Editing a nanobody against HypA

The target, hydrogenase maturation factor HypA from the Terrabacteria group: MHEVGLAEDLIAAALRRSAGRRVVRAKVHVGTRHRVDQASMEQAFAMVAQGTDLEGAALEMVVVPATSTCRACGTRIQAPDLVMSCTGCGGLDLTLSGGDELMLESIELAPSAQSRAS

The starting binder, a 123-residue nanobody: QVQLQESGGGLVQAGGSLRLSCAASERTDDIVTMGWFRQAPGREREFLAQIGWNTGRTYYAESVKDRTTISRDNAKNTVYLEMNNLNADDTGIYFCAAAVIVDDPPPRLKDYWGQGTQVTVSS

Computed backbone of the complex, before any changes:
Amino acid sequence: MHEVGLAEDLIAAALRRSAGRRVVRAKVHVGTRHRVDQASMEQAFAMVAQGTDLEGAALEMVVVPATSTCRACGTRIQAPDLVMSCTGCGGLDLTLSGGDELMLESIELAPSAQSRAS
Amino acid sequence: QVQLQESGGGLVQAGGSLRLSCAASERTDDIVTMGWFRQAPGREREFLAQIGWNTGRTYYAESVKDRTTISRDNAKNTVYLEMNNLNADDTGIYFCAAAVIVDDPPPRLKDYWGQGTQVTVSS
């Protein structure tokens, strides 16, 4: 499953940051060119997280739009989904840039009595 | 490659409604967006509506958004177009399209088209 591979990469990054502590929430950025929705990504994330310090963690997913550029008129378009027609001229020859992000922004660790110990 | 089959065209009375279907088959996992376009006689092909294949998010052309609905049945790989309050200017060939990302440098969208279905609005 495409989503499972993405989740594996994000969870590996989260496990490196957690240093063996339980994670309650992870915030990620996922570009629109990965073609995933939030429900599918949450399901894959939960499946891959089983048996790890991320088991049961909430996923916060920020979708990063790609930029479409019309070759006919040069109009640049960002939208939550890729548009099929140029908003400036109606043309169909659209190139893409960006929107391929897959990044762990932050994790939130479970409360601990010793989280600030020196 | 993606194959698309439109249905539901025909003769419609002015003030009436159309409901078109487009069934997608073959390589449907590659689709990122589905959409509807139309072409009136002597005019260029015009965008009407699109729906994100996995997200279900819809976009509409401003000229028709108040009377148009696009939807998807996930189980049937089918998208639908409903348009109400038809008039003579709505006469034309209605095309279903599927967009796929191709990894040409730079990456771009490539559209696959159905053969089209004729809608004729009589007064």

Numbering runs sequentially along each chain, with no antibody scheme. Target residues are labelled as such, and all others are the binder's. The starting design sits against the target's P80–S85 loop, with further contacts around target R33, R35 and L92–L96. All structures and outcomes here are computed rather than measured, so real binding may differ. Each candidate is made from, and compared with, the best design so far, called the incumbent.

1. How would you describe the impact of G35F with G52R on binding? Prediction: strongly negative, most likely. G35 in CDR1 lies just within reach of target M84, and G52 in CDR2 just within reach of target D81. The candidate has no reliable pose. Large side chains may not fit where these glycines sit, but neither edit can be blamed individually.

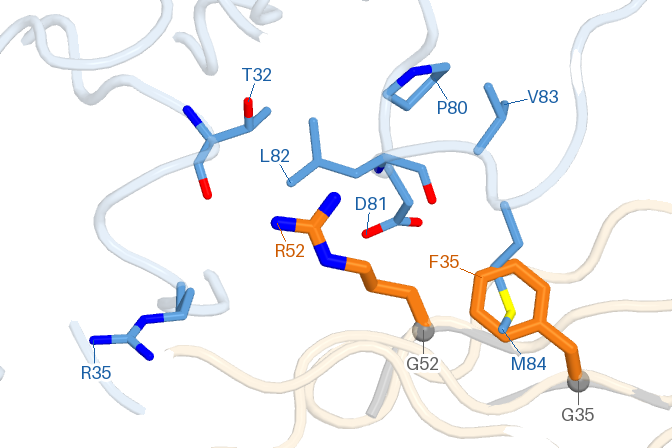
G35F and G52R overlaid on the incumbent's pose near target D81 and M84, with old side chains gray, new ones orange and target residues blue. In every panel, a dashed line is a polar contact in that particular model; the description keeps to bonds found in a majority of the models.

2. Can the T55D candidate out-bind the incumbent? Prediction: no, it falls far short. T55 in CDR2 hydrogen-bonds to target D81 and rests against it. With aspartate there, no convincing complex emerges, plausibly because two negative charges now face each other.

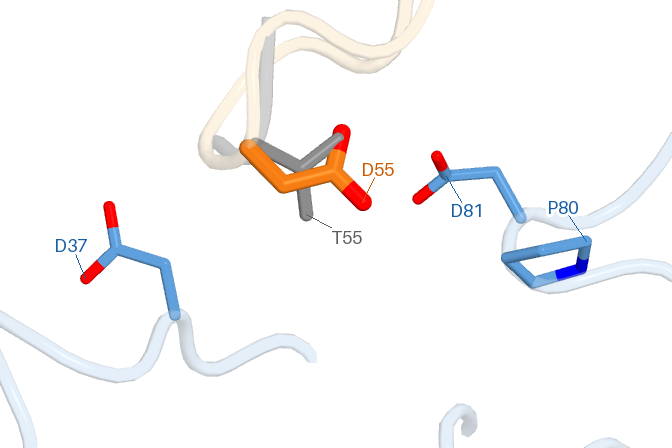
T55D overlaid on the incumbent's pose, beside target D37, P80 and D81.

3. Does the candidate with I31V and A99Q bind more tightly or more loosely than the incumbent? Prediction: far more loosely. I31 in CDR1 makes no lasting target contact, whereas A99 in CDR3 packs against target M84. The pose becomes uncertain. A long, polar glutamine may suit that greasy spot poorly, though this pair does not separate the edits.

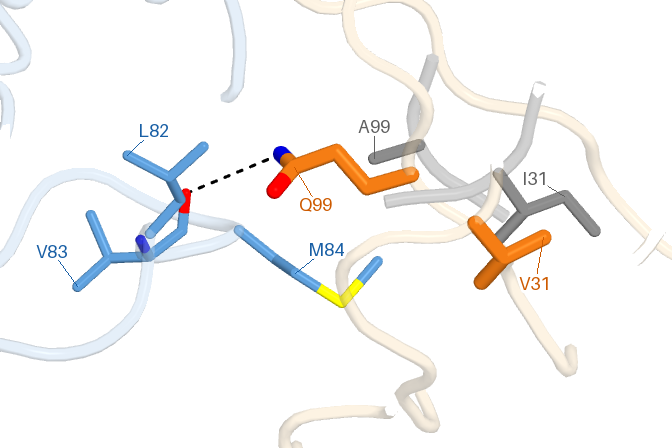
The I31V and A99Q candidate, with target L82, V83 and M84.

4. How would you characterise the impact of T33D on the bound state? Prediction: it is greatly destabilised. T33 in CDR1 hydrogen-bonds to the backbone of target L82 and touches target M84, while the candidate settles into no dependable pose. Aspartate lacks threonine's hydroxyl donor and methyl group, and probably puts a charge against a nonpolar surface.

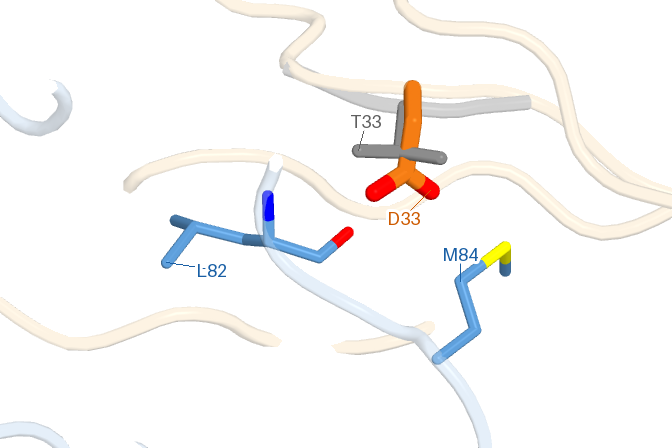
T33D overlaid on the incumbent's pose, beside target L82 and M84.

5. Is there any binding penalty from T55S? Prediction: none; it is a bonus. Serine keeps the hydrogen bond to target D81 but gives up threonine's packing against it, and Q50 loses contact with target V83. Those losses do not explain a gain, though a smaller side chain may place its hydroxyl more easily. T55S is carried forward.

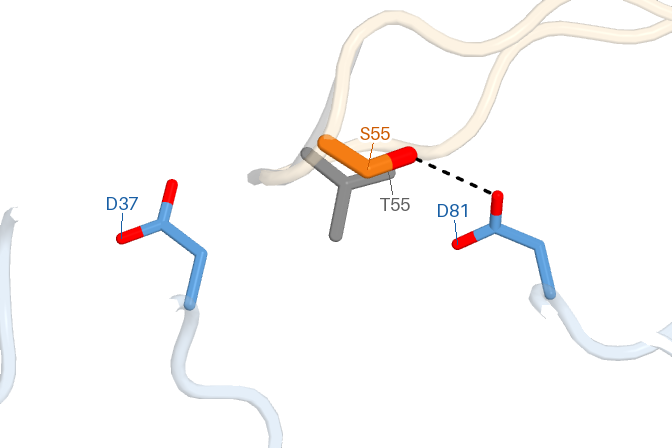
T55S beside target D37 and D81.

6. Does A99Y make the association less stable? Prediction: no, stability is about the same. Tyrosine reaches target L82 as well as M84, and the pose shifts. D30 gains a salt bridge with target R35, while R45 and F47 pick up target L92 and M84 respectively. However, I101 leaves target L82 and L96, and D103 loses a salt bridge with target R33. The changes seem to cancel, and the incumbent stays.

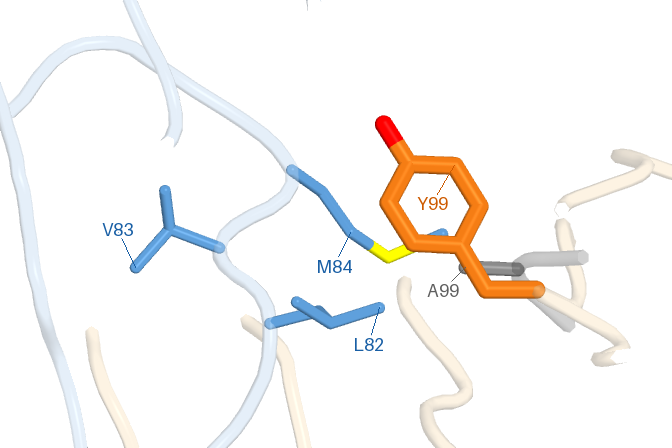
A99Y beside target L82, V83 and M84.

7. What impact does S55H have on binding? Prediction: a strongly negative one, most likely. Serine's hydrogen bond to target D81 gives way to a complex with no trustworthy pose. Histidine can donate hydrogen bonds too, but its ring is probably too bulky or wrongly angled here.

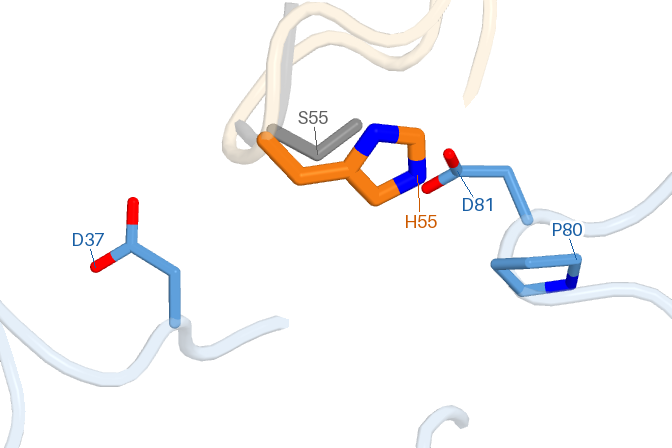
S55H overlaid on the incumbent's pose, beside target D37, P80 and D81.

8. Can the candidate with M34R and R57I out-bind the incumbent? Prediction: no, it ties. Position 34 in CDR1 only grazes target M84 either way. In CDR2, isoleucine keeps R57's packing against target P80 and D81, but loses the backbone hydrogen bond to the first and the salt bridge to the second. T33 also loses its hydrogen bond. New contacts may compensate, including a hydrogen bond from Y59 to target D81's backbone. Neither edit is kept.

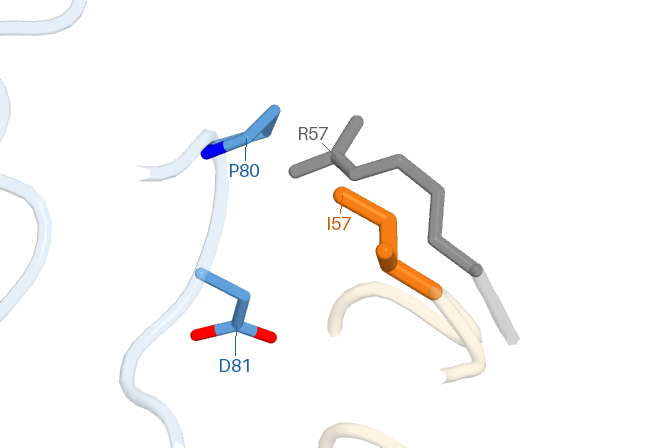
R57I beside target P80 and D81.

9. Does I31V alone bind more tightly or more loosely than the incumbent? Prediction: neither; it binds about as well. Both side chains merely brush target R35, so losing a carbon changes little, and the edit is dropped. This points to A99Q as the likelier problem in candidate 3.

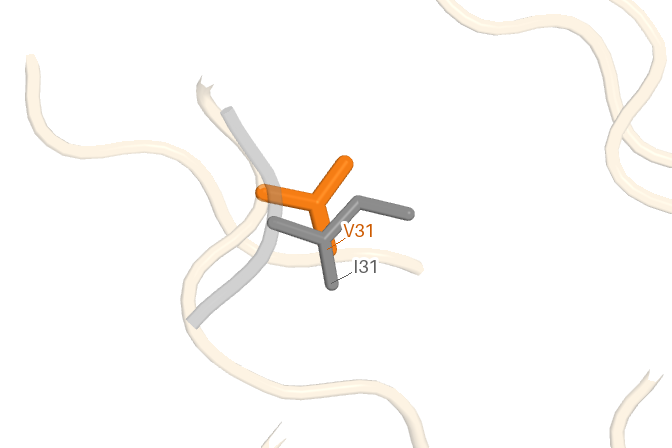
I31V, with no target residue close enough to draw.

10. What do A99Y and P105G together do to the bound state? Prediction: it is stabilised. Y99 again spans target L82 and M84, and G105 in CDR3 lightly touches target H34, where proline had no steady contact. The pose shifts: R45 gains target L92, F47 gains target M84, and I101 trades target L82 for R35. Q50 loses its packing on target M84, and N54 its hydrogen bond to target R35's backbone. Since A99Y alone tied, P105G appears to matter, perhaps by letting the loop relax around the tyrosine, though it is not tested alone. Both edits are carried forward.

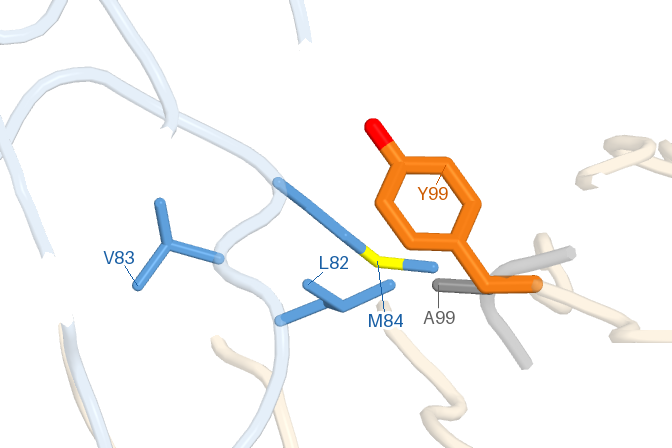
A99Y beside target L82, V83 and M84.

11. Is there any binding penalty from D29P? Prediction: none, and no bonus either. The backbone of D29 in CDR1 hydrogen-bonds to target R35, which proline only skims. Q50 regains target M84, so the lost bond seems dispensable or offset. D29 stays.

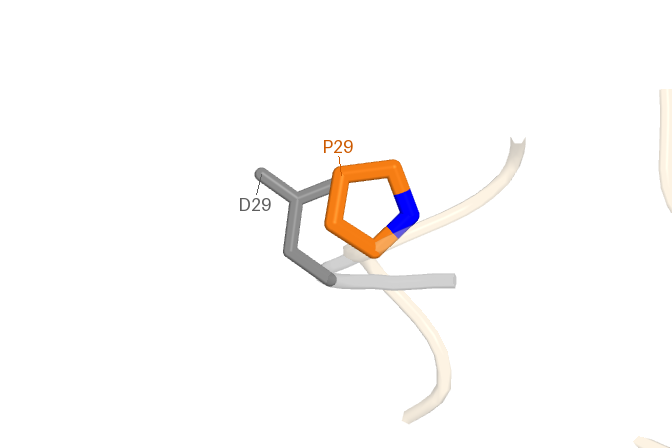
D29P, with no target residue close enough to draw.

12. Does L109G make the association less stable? Prediction: yes, much less stable. L109 in CDR3 packs against target L82 and L96, while glycine hardly reaches target L94 and L96. The contacts that R45, F47 and I101 gained in candidate 10 also vanish. Removing the leucine probably leaves a hydrophobic gap that new packing by I101 and W113 cannot make up for.

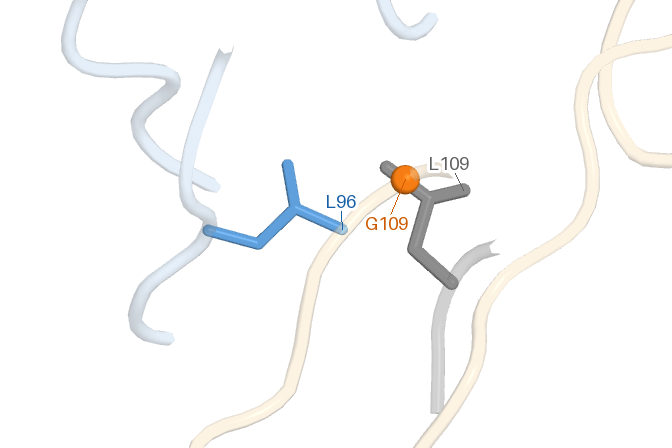
L109G beside target L96, with the old binder overlaid on the new pose.

13. How would you describe the impact of G105E on binding? Prediction: negative, most likely. Glutamate loses glycine's light touch on target H34 and finds no stable partner. D103 loses its packing on target H2 and its hydrogen bond to target H34, and D29 loses its bond to target R35. As both proline and glutamate fare worse here, the loop may need a backbone shape that glycine adopts more easily.

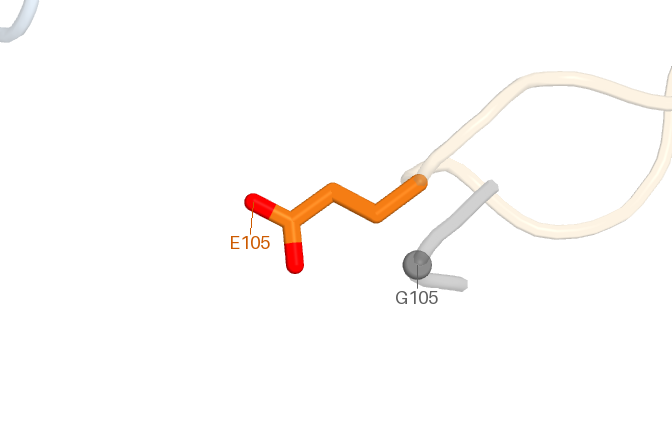
G105E with the old binder overlaid on the new pose and no target residue close enough to draw.

14. Can the K110Y candidate out-bind the incumbent? Prediction: yes, it can. Neither lysine nor tyrosine at this CDR3 position keeps a contact with the target, so the contacts do not explain the gain. An indirect effect on the loop bearing L109 is possible. K110Y is carried forward.

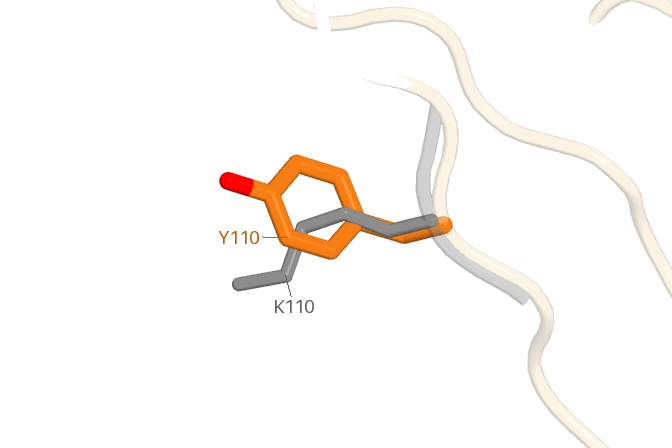
K110Y, with no target residue close enough to draw.

15. Does the Y99M candidate bind more tightly or more loosely than the incumbent? Prediction: far more loosely. Methionine still packs against target L82 and M84, yet D30 and V32 lose target R35 and R45 loses target L92, while I101 returns to target L82 and L96. Tyrosine's rigid ring may hold the shifted arrangement in a way that a flexible chain cannot.

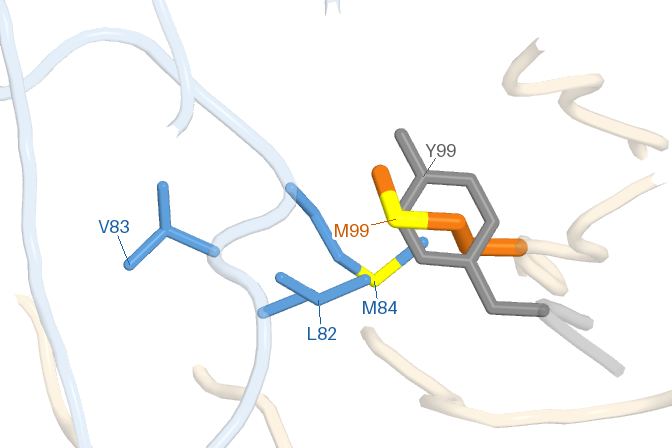
Y99M beside target L82, V83 and M84.

16. How would you characterise the impact of P107I on the bound state? Prediction: it is greatly destabilised. Isoleucine touches the same target residues as this CDR3 proline: R33, H34 and D100. D103 stops packing against target H34 and Q50 regains target M84, which hardly accounts for so large a drop. Proline's ring may be needed to shape the loop.

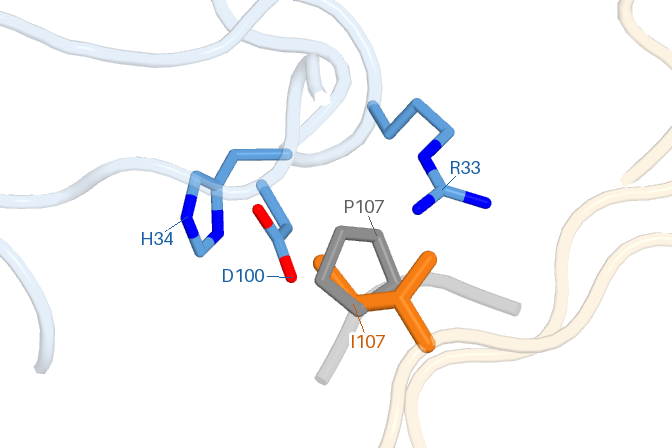
P107I beside target R33, H34 and D100.

17. Is there any binding penalty from Y59S? Prediction: none, and no bonus either. Y59 in CDR2 lies at the fringe of target A79, P80 and D81, and serine makes no steady contact. The ring apparently contributes little, and the incumbent stays.

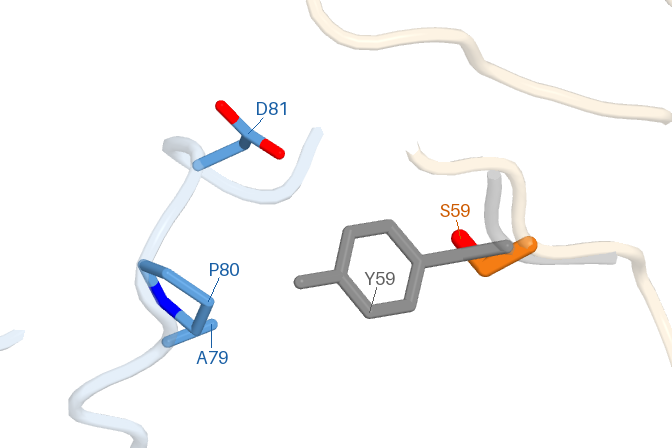
Y59S beside target A79, P80 and D81.

The best design is candidate 14, carrying T55S, A99Y, P105G and K110Y. It is predicted to bind far better than the start, with a confidently modelled interface.

Its sequence: QVQLQESGGGLVQAGGSLRLSCAASERTDDIVTMGWFRQAPGREREFLAQIGWNSGRTYYAESVKDRTTISRDNAKNTVYLEMNNLNADDTGIYFCAAYVIVDDGPPRLYDYWGQGTQVTVSS

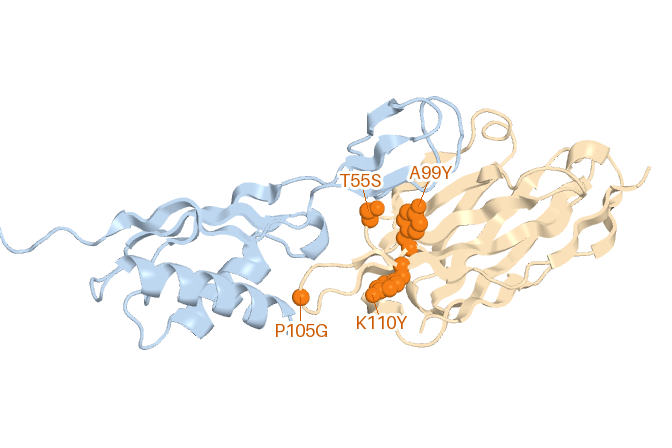
The whole final complex, with the target pale blue, the binder pale orange and side chains that differ from the start as orange spheres.

What does this target want from a binder? The predictions favor nonpolar cover for target L82, M84, L92 and L96: tyrosine at 99 and leucine at 109, supported by framework F37, R45 and F47. T33 and Q50 supply hydrogen bonds to the backbone of the target's L82–M84 stretch. Opposite target D81, they favor a small hydroxyl at 55, serine over threonine, while R57's salt bridge appears replaceable.

Around target R33–R35, the modelled interface uses the acidic D30 and D103, with packing from V32, I101 and P107. The predictions favor keeping proline at 107, with glycine at 105 and tyrosine at 110, both probably acting indirectly. Positions 29, 31 and 59 tolerate the edits tried.

They argue against aspartate at 33 or 55, histidine at 55, methionine and probably glutamine at 99, glutamate at 105, isoleucine at 107, glycine at 109, and bulky replacements for G35 and G52 together.